# Design review: a nanobody against a polymerase beta nucleotidyltransferase domain

The surface this binder covers runs from a helix across a beta strand to the neighbouring loops, and it mixes charged side chains with hydrophobic ones. It belongs to a polymerase beta nucleotidyltransferase domain-containing protein from unclassified Elusimicrobiota.

Target sequence, possibly one domain of the protein: MTNKEAEKWAIEEARRITRSILKGRDVRTWLFGSRAAGNARSFSDIDIALDAGAKPVTRELLVRLSCALEESNIPFRVDIVDIHNVSPAVRENIEKDGQLWTD

Starting nanobody (VHH), 122 residues: QVQLQESGGGLVQAGGSLRLSCAKSGRTVTIRAMGWFRQAPGKEREFVAAISLSFGSTNYADSVKGRFTILRDKGMNTAYLQMNSLEPEDTAVYYCAADPIHTVNGDEFAFWGQGTQVTVSS

Structure prediction before any mutation:
């Protein structure tokens, strides 16, 4: 498996796990950071943002998502964050340059 | 167990400045947020500031906005609290806190330091 194939698999696996847990919830999900921008190094983190609208998702949901991603076979560090827990500038960059994940 | 050690506390005149440091050590667990709380004599512990280590997002209590700045180092092992324009009501024991979830809200931090005394004289 090439480095590019491993990266593609890891991003798709992160998407699958995240969307599976969020199924039936009105939560938008974004890939952001260097992997969304196309300038990731081979060991770069996978950065995921959640947007449930006016209020952040519960801590319980964030813990559940973080645990599932850490228990997976994804070979990269995965960071998951609610969009309300980032600066307005980072939030704007997610909305402008982030890759929205759909089911 | 994650261990947190505060330093930089002490006695300072009103209007003065202090910088608190909090260093993480112990087990290699991924910490995603750090924060500062304080407790004055006879009062409940209160939130002061928090920072998301990966993203740099911050939150401050209204009473310290504009005077205090929370910072992180690049290694994500140390957080700082720069305290400027100190007032006697800032006198308290300051506690460092850390959490494995990216959070800058609330007071649900998993790991806590022992505290460092800050005394602001008039």

All structures and outcomes here are computed from predicted models of the interface, and none is measured. Numbering is sequential along each chain, and CDR1, CDR2 and CDR3 are the nanobody's binding loops. Each step mutates the working design, meaning the best binder so far.

Step 1. Glutamate in place of Asp99 in CDR3 yields a binder predicted to grip the target less firmly than the starting design. The mutation keeps the charge and lengthens the side chain by one carbon. Neither binder can be placed reliably on the target, so no contact explains the loss, and Asp99 stays.

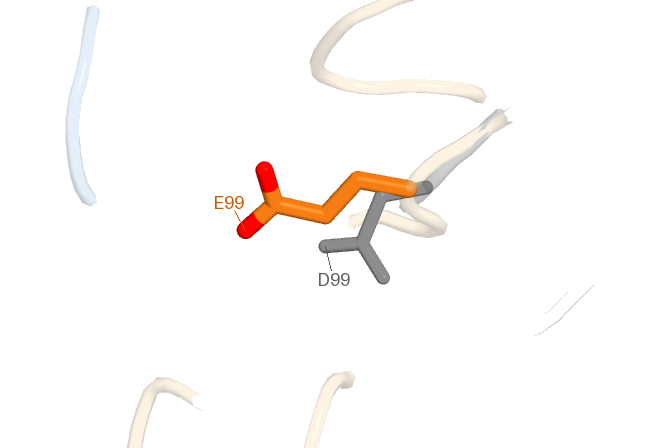
Glutamate in place of Asp99, with the old binder laid onto the new pose and the old side chain gray, the new orange and target residues blue, though none is near enough to draw here. In every panel, a dashed line is a polar contact in that particular model; the text goes by what most predictions agree on, which may be fewer bonds.

Step 2. Asparagine in place of Ser52, glutamate in place of Ser54 and threonine in place of Ser57 make predicted binding worse. Three small CDR2 side chains grow and one gains a charge. The pose remains uncertain and no single mutation can be blamed, so all three are dropped.

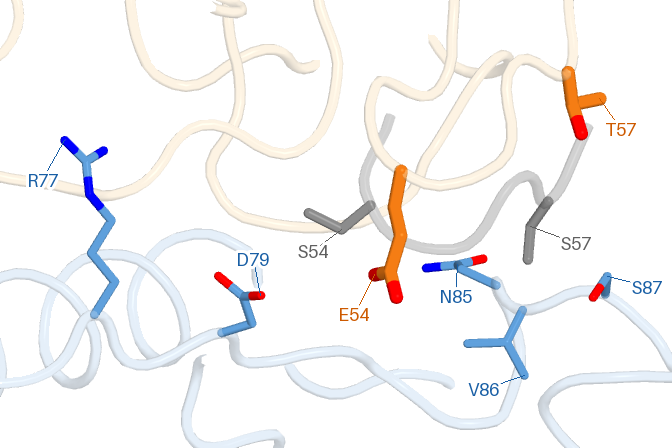
Glutamate in place of Ser54 and threonine in place of Ser57, with target Arg77, Asp79, Asn85, Val86 and Ser87.

Step 3. With arginine in place of Glu108, the binder is expected to associate about as readily as the working design. This reverses a charge in CDR3, but without a dependable pose the lack of effect goes unexplained. Glu108 stays.

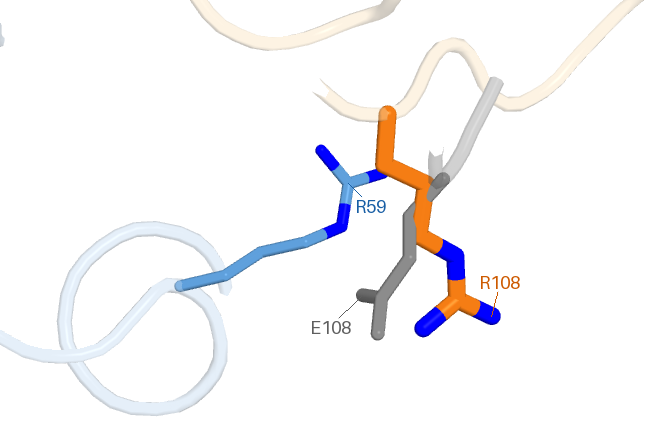
Arginine in place of Glu108, with target Arg59.

Step 4. With valine in place of Arg32, computed affinity is reduced. A long, positive CDR1 side chain becomes short and hydrophobic, giving up its ability to hydrogen bond. The models are too uncertain to show a lost partner, and Arg32 is retained.

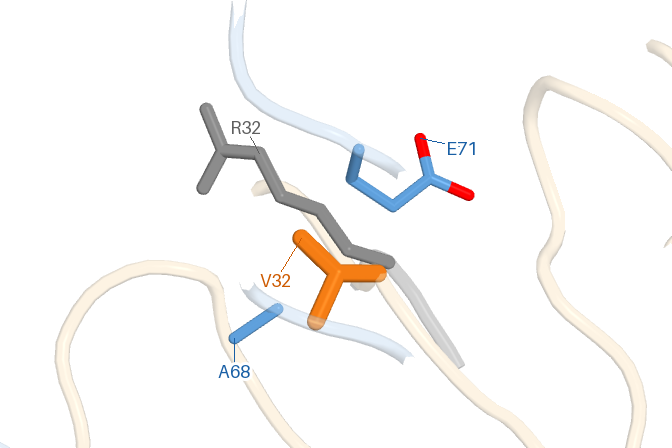
Valine in place of Arg32, with target Ala68 and Glu71 and the old binder laid onto the new pose.

Step 5. Asparagine in place of Arg32, with isoleucine in place of both Ser57 and Val104, lowers predicted affinity. All three loops change at once and no clear pose emerges, so the effects cannot be separated. The set is discarded.

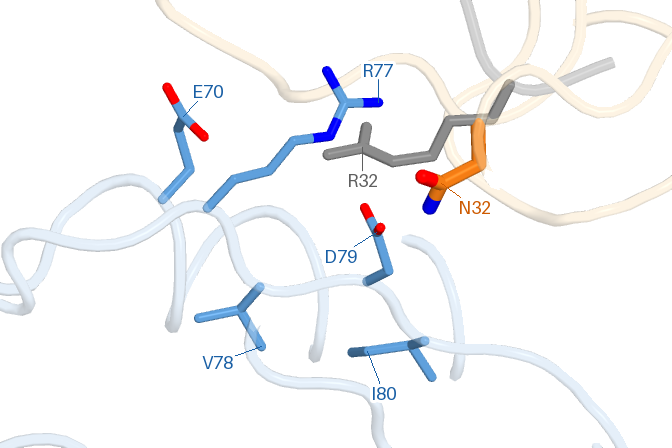
Asparagine in place of Arg32, with target Glu70, Arg77, Val78, Asp79 and Ile80.

Step 6. Bearing glutamine in place of Arg32, the nanobody is modelled to bind less strongly. Its placement is again unresolved. Since both a polar and a hydrophobic replacement lose on their own, arginine's charge or reach probably matters, and it stays.

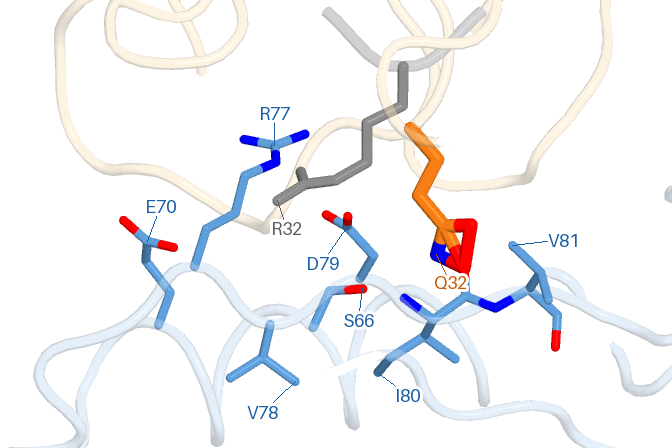
Glutamine in place of Arg32, with target Ser66, Glu70 and Arg77 through Val81.

Step 7. Arginine in place of Asn105 gives a predicted grip about as firm as the working design's. The asparagine has no trustworthy contacts to compare, and the new CDR3 arginine only grazes target Pro56 and Asn85. That suggests a position at the rim of the interface, and the mutation is not kept.

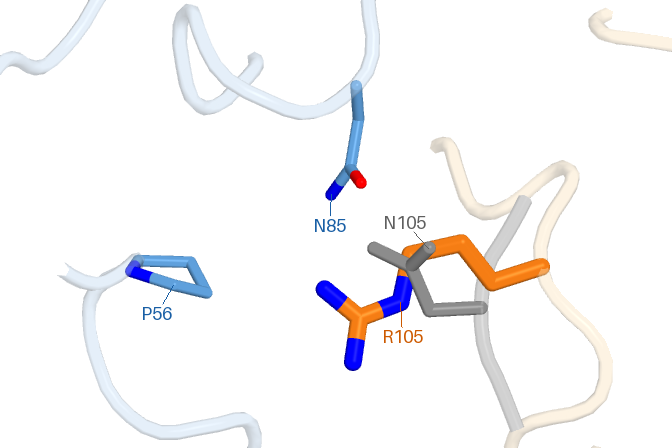
Arginine in place of Asn105, with target Pro56 and Asn85.

Step 8. Isoleucine in place of Phe55, with asparagine in place of both Ser57 and Asp99, makes computed binding worse. CDR2 loses an aromatic ring and CDR3 a negative charge. With no settled pose, any of the three mutations could be responsible, and none is adopted.

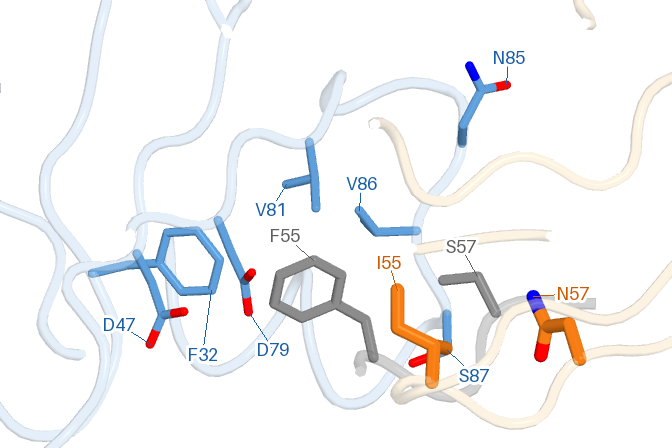
Isoleucine in place of Phe55 and asparagine in place of Ser57, with target residues including Phe32, Asp47, Val81 and Val86.

Step 9. With threonine in place of Ile101, the binder is predicted to associate less readily. Threonine is also branched, but smaller and polar, so this CDR3 position may prefer a hydrophobic side chain. No reliable contacts confirm that, and Ile101 remains.

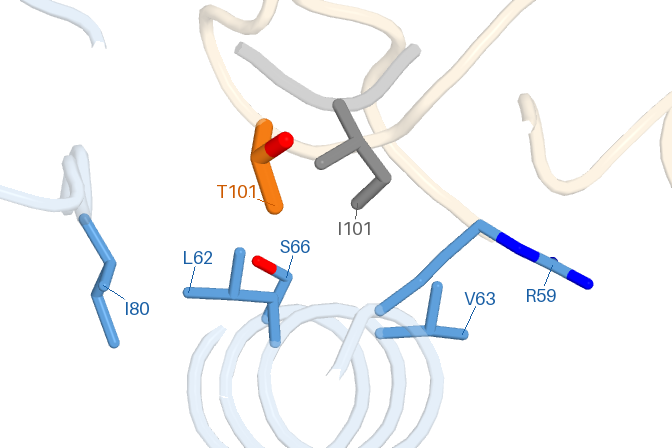
Threonine in place of Ile101, with target Arg59, Leu62, Val63, Ser66 and Ile80.

Step 10. With histidine in place of Ser52, tyrosine in place of Ser57 and aspartate in place of Glu108, expected affinity falls. Two rings enter CDR2 and an acid in CDR3 shortens. The uncertain pose offers no explanation, and the working design stands.

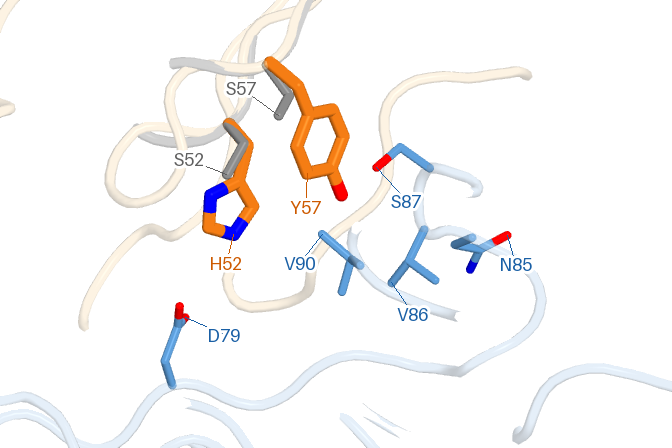
Tyrosine in place of Ser57 and histidine in place of Ser52, with target Asp79, Asn85 through Ser87 and Val90, and the old binder laid onto the new pose.

Step 11. Asparagine in place of His102 keeps predicted affinity near baseline. The new CDR3 side chain rests against target Val81, whereas the histidine cannot be placed with confidence. The contact brings no evident advantage, so His102 stays.

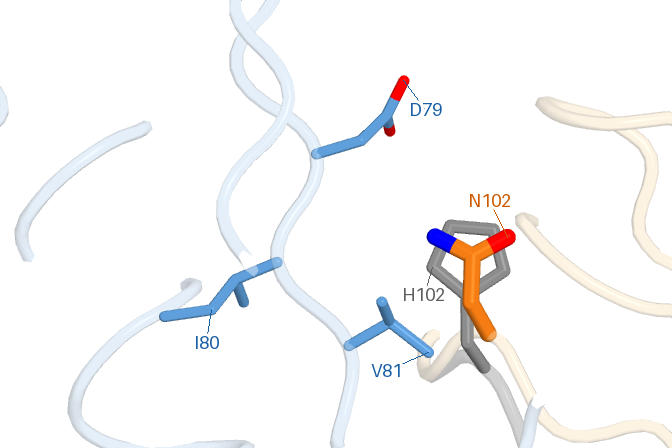
Asparagine in place of His102, with target Asp79, Ile80 and Val81.

Step 12. Carrying threonine in place of Ile101, asparagine in place of His102 and leucine in place of Asn105, the nanobody is computed to bind less strongly. There is no dependable pose to interpret. Steps 9 and 11 make the threonine a suspect, but the leucine is untested alone. All three are dropped.

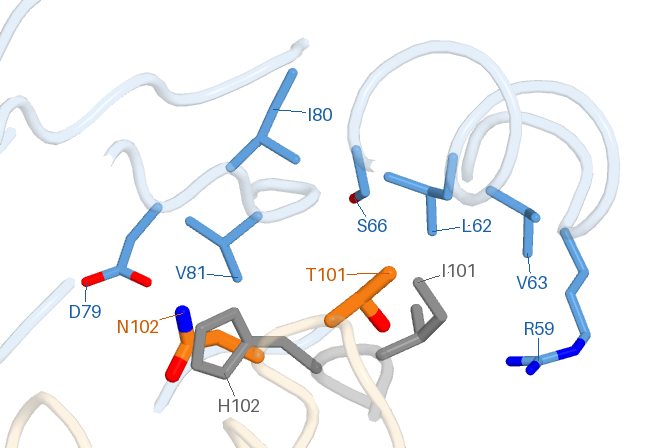
Asparagine in place of His102 and threonine in place of Ile101, with target residues including Arg59, Leu62, Val63 and Val81.

Step 13. Arginine in place of Pro100 yields a binder predicted to grip the target more firmly. The proline version has no settled placement, while Arg100 forms a salt bridge with Glu70 on the target helix. This charge pair plausibly anchors CDR3, though releasing proline's backbone constraint may also help. The variant becomes the working design.

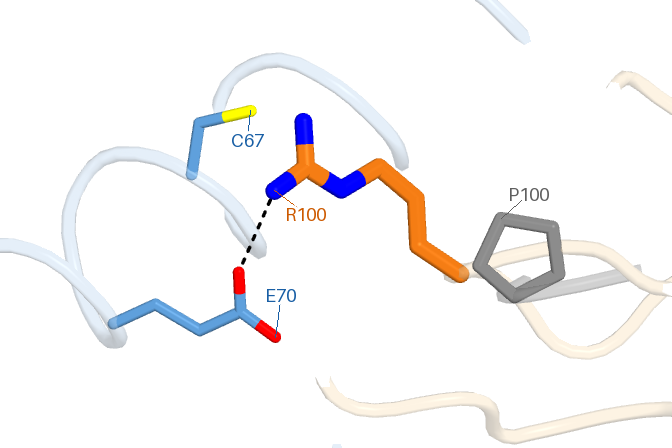
Arginine in place of Pro100, with target Cys67 and Glu70.

Step 14. Aspartate in place of Thr103 makes modelled binding better. The threonine has no consistent target contact, whereas the aspartate lies against target Asn85 and hydrogen bonds to it. A carboxylate is a good hydrogen bond acceptor, and this new CDR3 attachment apparently outweighs the loss of packing between binder Thr30 and target Arg77. Asp103 is carried forward.

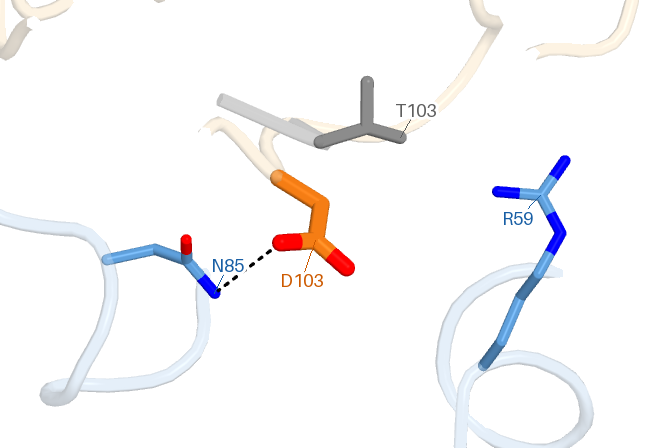
Aspartate in place of Thr103, with target Arg59 and Asn85.

Step 15. With tyrosine in place of Arg32, proline in place of Asp103 and serine in place of Ala110, the binder is expected to associate far less readily. In the working design, binder Arg32 forms salt bridges with target Glu70 and Asp79 and hydrogen bonds to the backbone of target Val78, despite lying near the target's positive Arg77. Binder Asp103 holds target Asn85, and Ala110 just brushes target Arg59. The variant has no reliable pose at all. Tyrosine cannot replace the salt bridges, nor proline the side-chain hydrogen bonding, so both are plausible causes, though neither is isolated. The set is rejected.

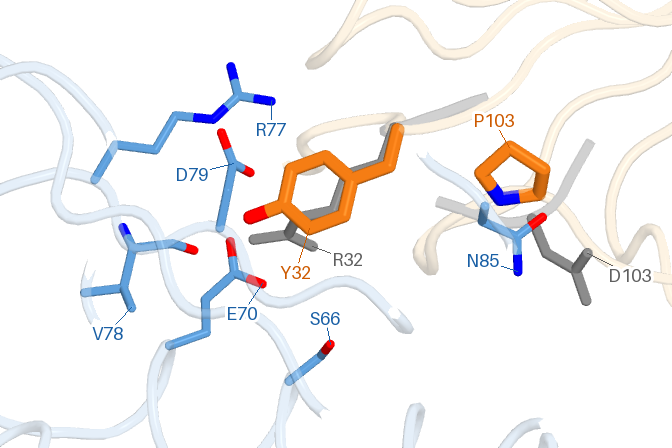
Tyrosine in place of Arg32 and proline in place of Asp103, laid onto the earlier design's pose, with target Ser66, Glu70, Arg77 through Asp79 and Asn85.

Step 16. With glutamate in place of Ser57, valine in place of Ile101 and glutamate in place of Ala110, predicted affinity is greatly improved. Binder Ser57 touches target Val86 and hydrogen bonds to the backbone of target Asn85. Glu57 keeps the Val86 contact and instead reaches target Ser87, packing against it and bonding to both its backbone and its side chain. Binder Val101 retains isoleucine's packing with target Arg59 and Leu62 but loses Val63, and Glu110, like the alanine, only skims target Arg59.

CDR1 contacts shift too. Binder Thr30 gains a backbone hydrogen bond to target Glu70 and packs against Glu70 and Arg77, while binder Arg32 loses both salt bridges along with its unfavorable closeness to target Arg77. The bonds to Ser87 are an attractive explanation, but the gain belongs to the three mutations together, and all are kept.

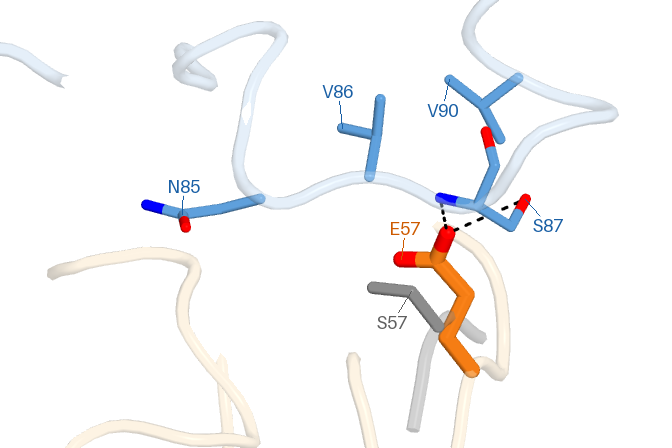
Glutamate in place of Ser57, with target Asn85, Val86, Ser87 and Val90.

Step 17. Isoleucine in place of Thr30 sharply lowers computed affinity. Both residues make a backbone hydrogen bond to target Glu70 and sit against target Glu70 and Arg77. The variant even adds packing of binder Asp103 on target Asn85 and a backbone hydrogen bond between binder Glu108 and target Arg59, so the contacts do not explain the loss. A larger, nonpolar side chain may be poorly suited to these charged neighbours. Thr30 stays.

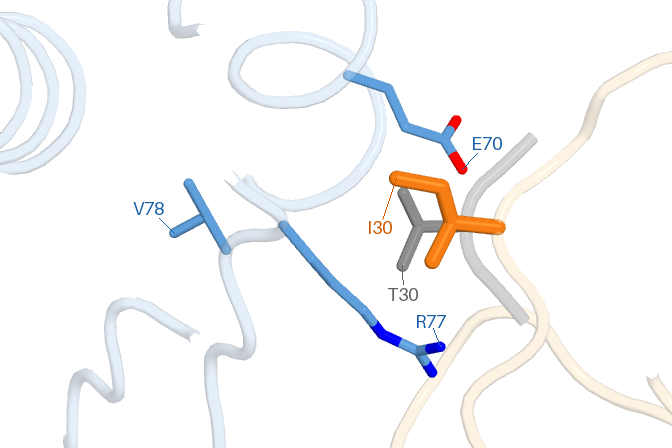
Isoleucine in place of Thr30, with target Glu70, Arg77 and Val78.

Step 18. Bearing threonine in place of Glu57, the nanobody is predicted to bind far less strongly. Threonine bonds to the backbone of target Asn85 and Ser87 and lies against Asn85 and Val86, but lacks glutamate's packing on Ser87 and its bond to that side chain. In CDR1, Thr30 trades packing on target Glu70 for a hydrogen bond, and Ile31 loses its backbone bond to target Arg77. Binder Arg32 regains its salt bridge with target Glu70, but again nears target Arg77 and loses a bond to target Ser66. Glutamate's reach and charge probably help seat the whole binder, and it is retained.

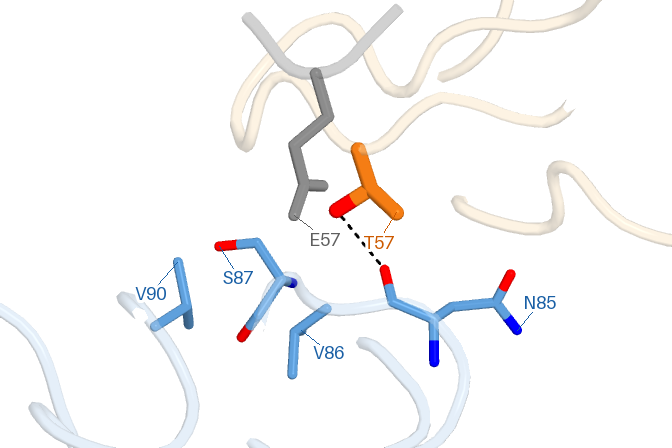
Threonine in place of Glu57, with target Asn85, Val86, Ser87 and Val90.

The best design overall is the one from step 16, which differs from the start by Glu57, Arg100, Val101, Asp103 and Glu110. Its interface is modelled with confidence, and it is predicted to bind far better than the starting nanobody.

Final sequence: QVQLQESGGGLVQAGGSLRLSCAKSGRTVTIRAMGWFRQAPGKEREFVAAISLSFGETNYADSVKGRFTILRDKGMNTAYLQMNSLEPEDTAVYYCAADRVHDVNGDEFEFWGQGTQVTVSS

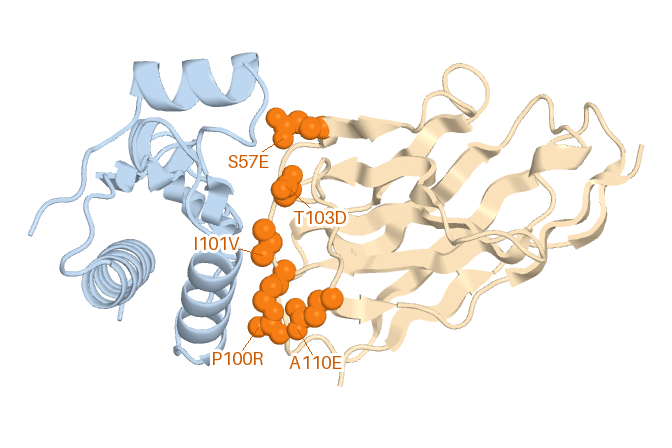
The whole final complex, with the target pale blue, the binder pale orange and the side chains that differ from the start as orange spheres.

Along the target helix, the predictions favor complementary charges around a hydrophobic contact. Binder Arg100 pairs with target Glu70, binder Asp99 and Glu108 pair with target Arg59, and binder Val101 meets target Arg59 and Leu62. Arg100 improves the prediction on its own, whereas the need for an acid at binder position 108 is doubtful, since reversing it in the starting design changes little.

Along the strand, they favor polar contacts: a small polar Thr30 beside target Glu70 and Arg77, the Ile31 backbone bonded to target Arg77, a long Arg32 reaching target Ser66, Val78 and Ile80, and Ser54 bonded to target Arg77 and Asp79. Nearby, the binder's aromatic Phe55 covers target Phe32, Asp47, Val81 and Val90, and framework Lys74 pairs with target Asp45. The roles of binder Ile31, Ser54, Phe55 and Lys74 are untested by single mutations.

At the target loop from Asn85 to Ser87, the predictions favor acidic hydrogen bond acceptors, especially binder Glu57. Asp103 helps when introduced, although it has no steady contact in the final model. Binder His102 links target Val81 and the Asn85 backbone, but asparagine serves about as well there in the starting design. The models argue against replacing binder Arg32, lengthening Asp99, placing isoleucine at position 30, or placing threonine at position 57 or 101.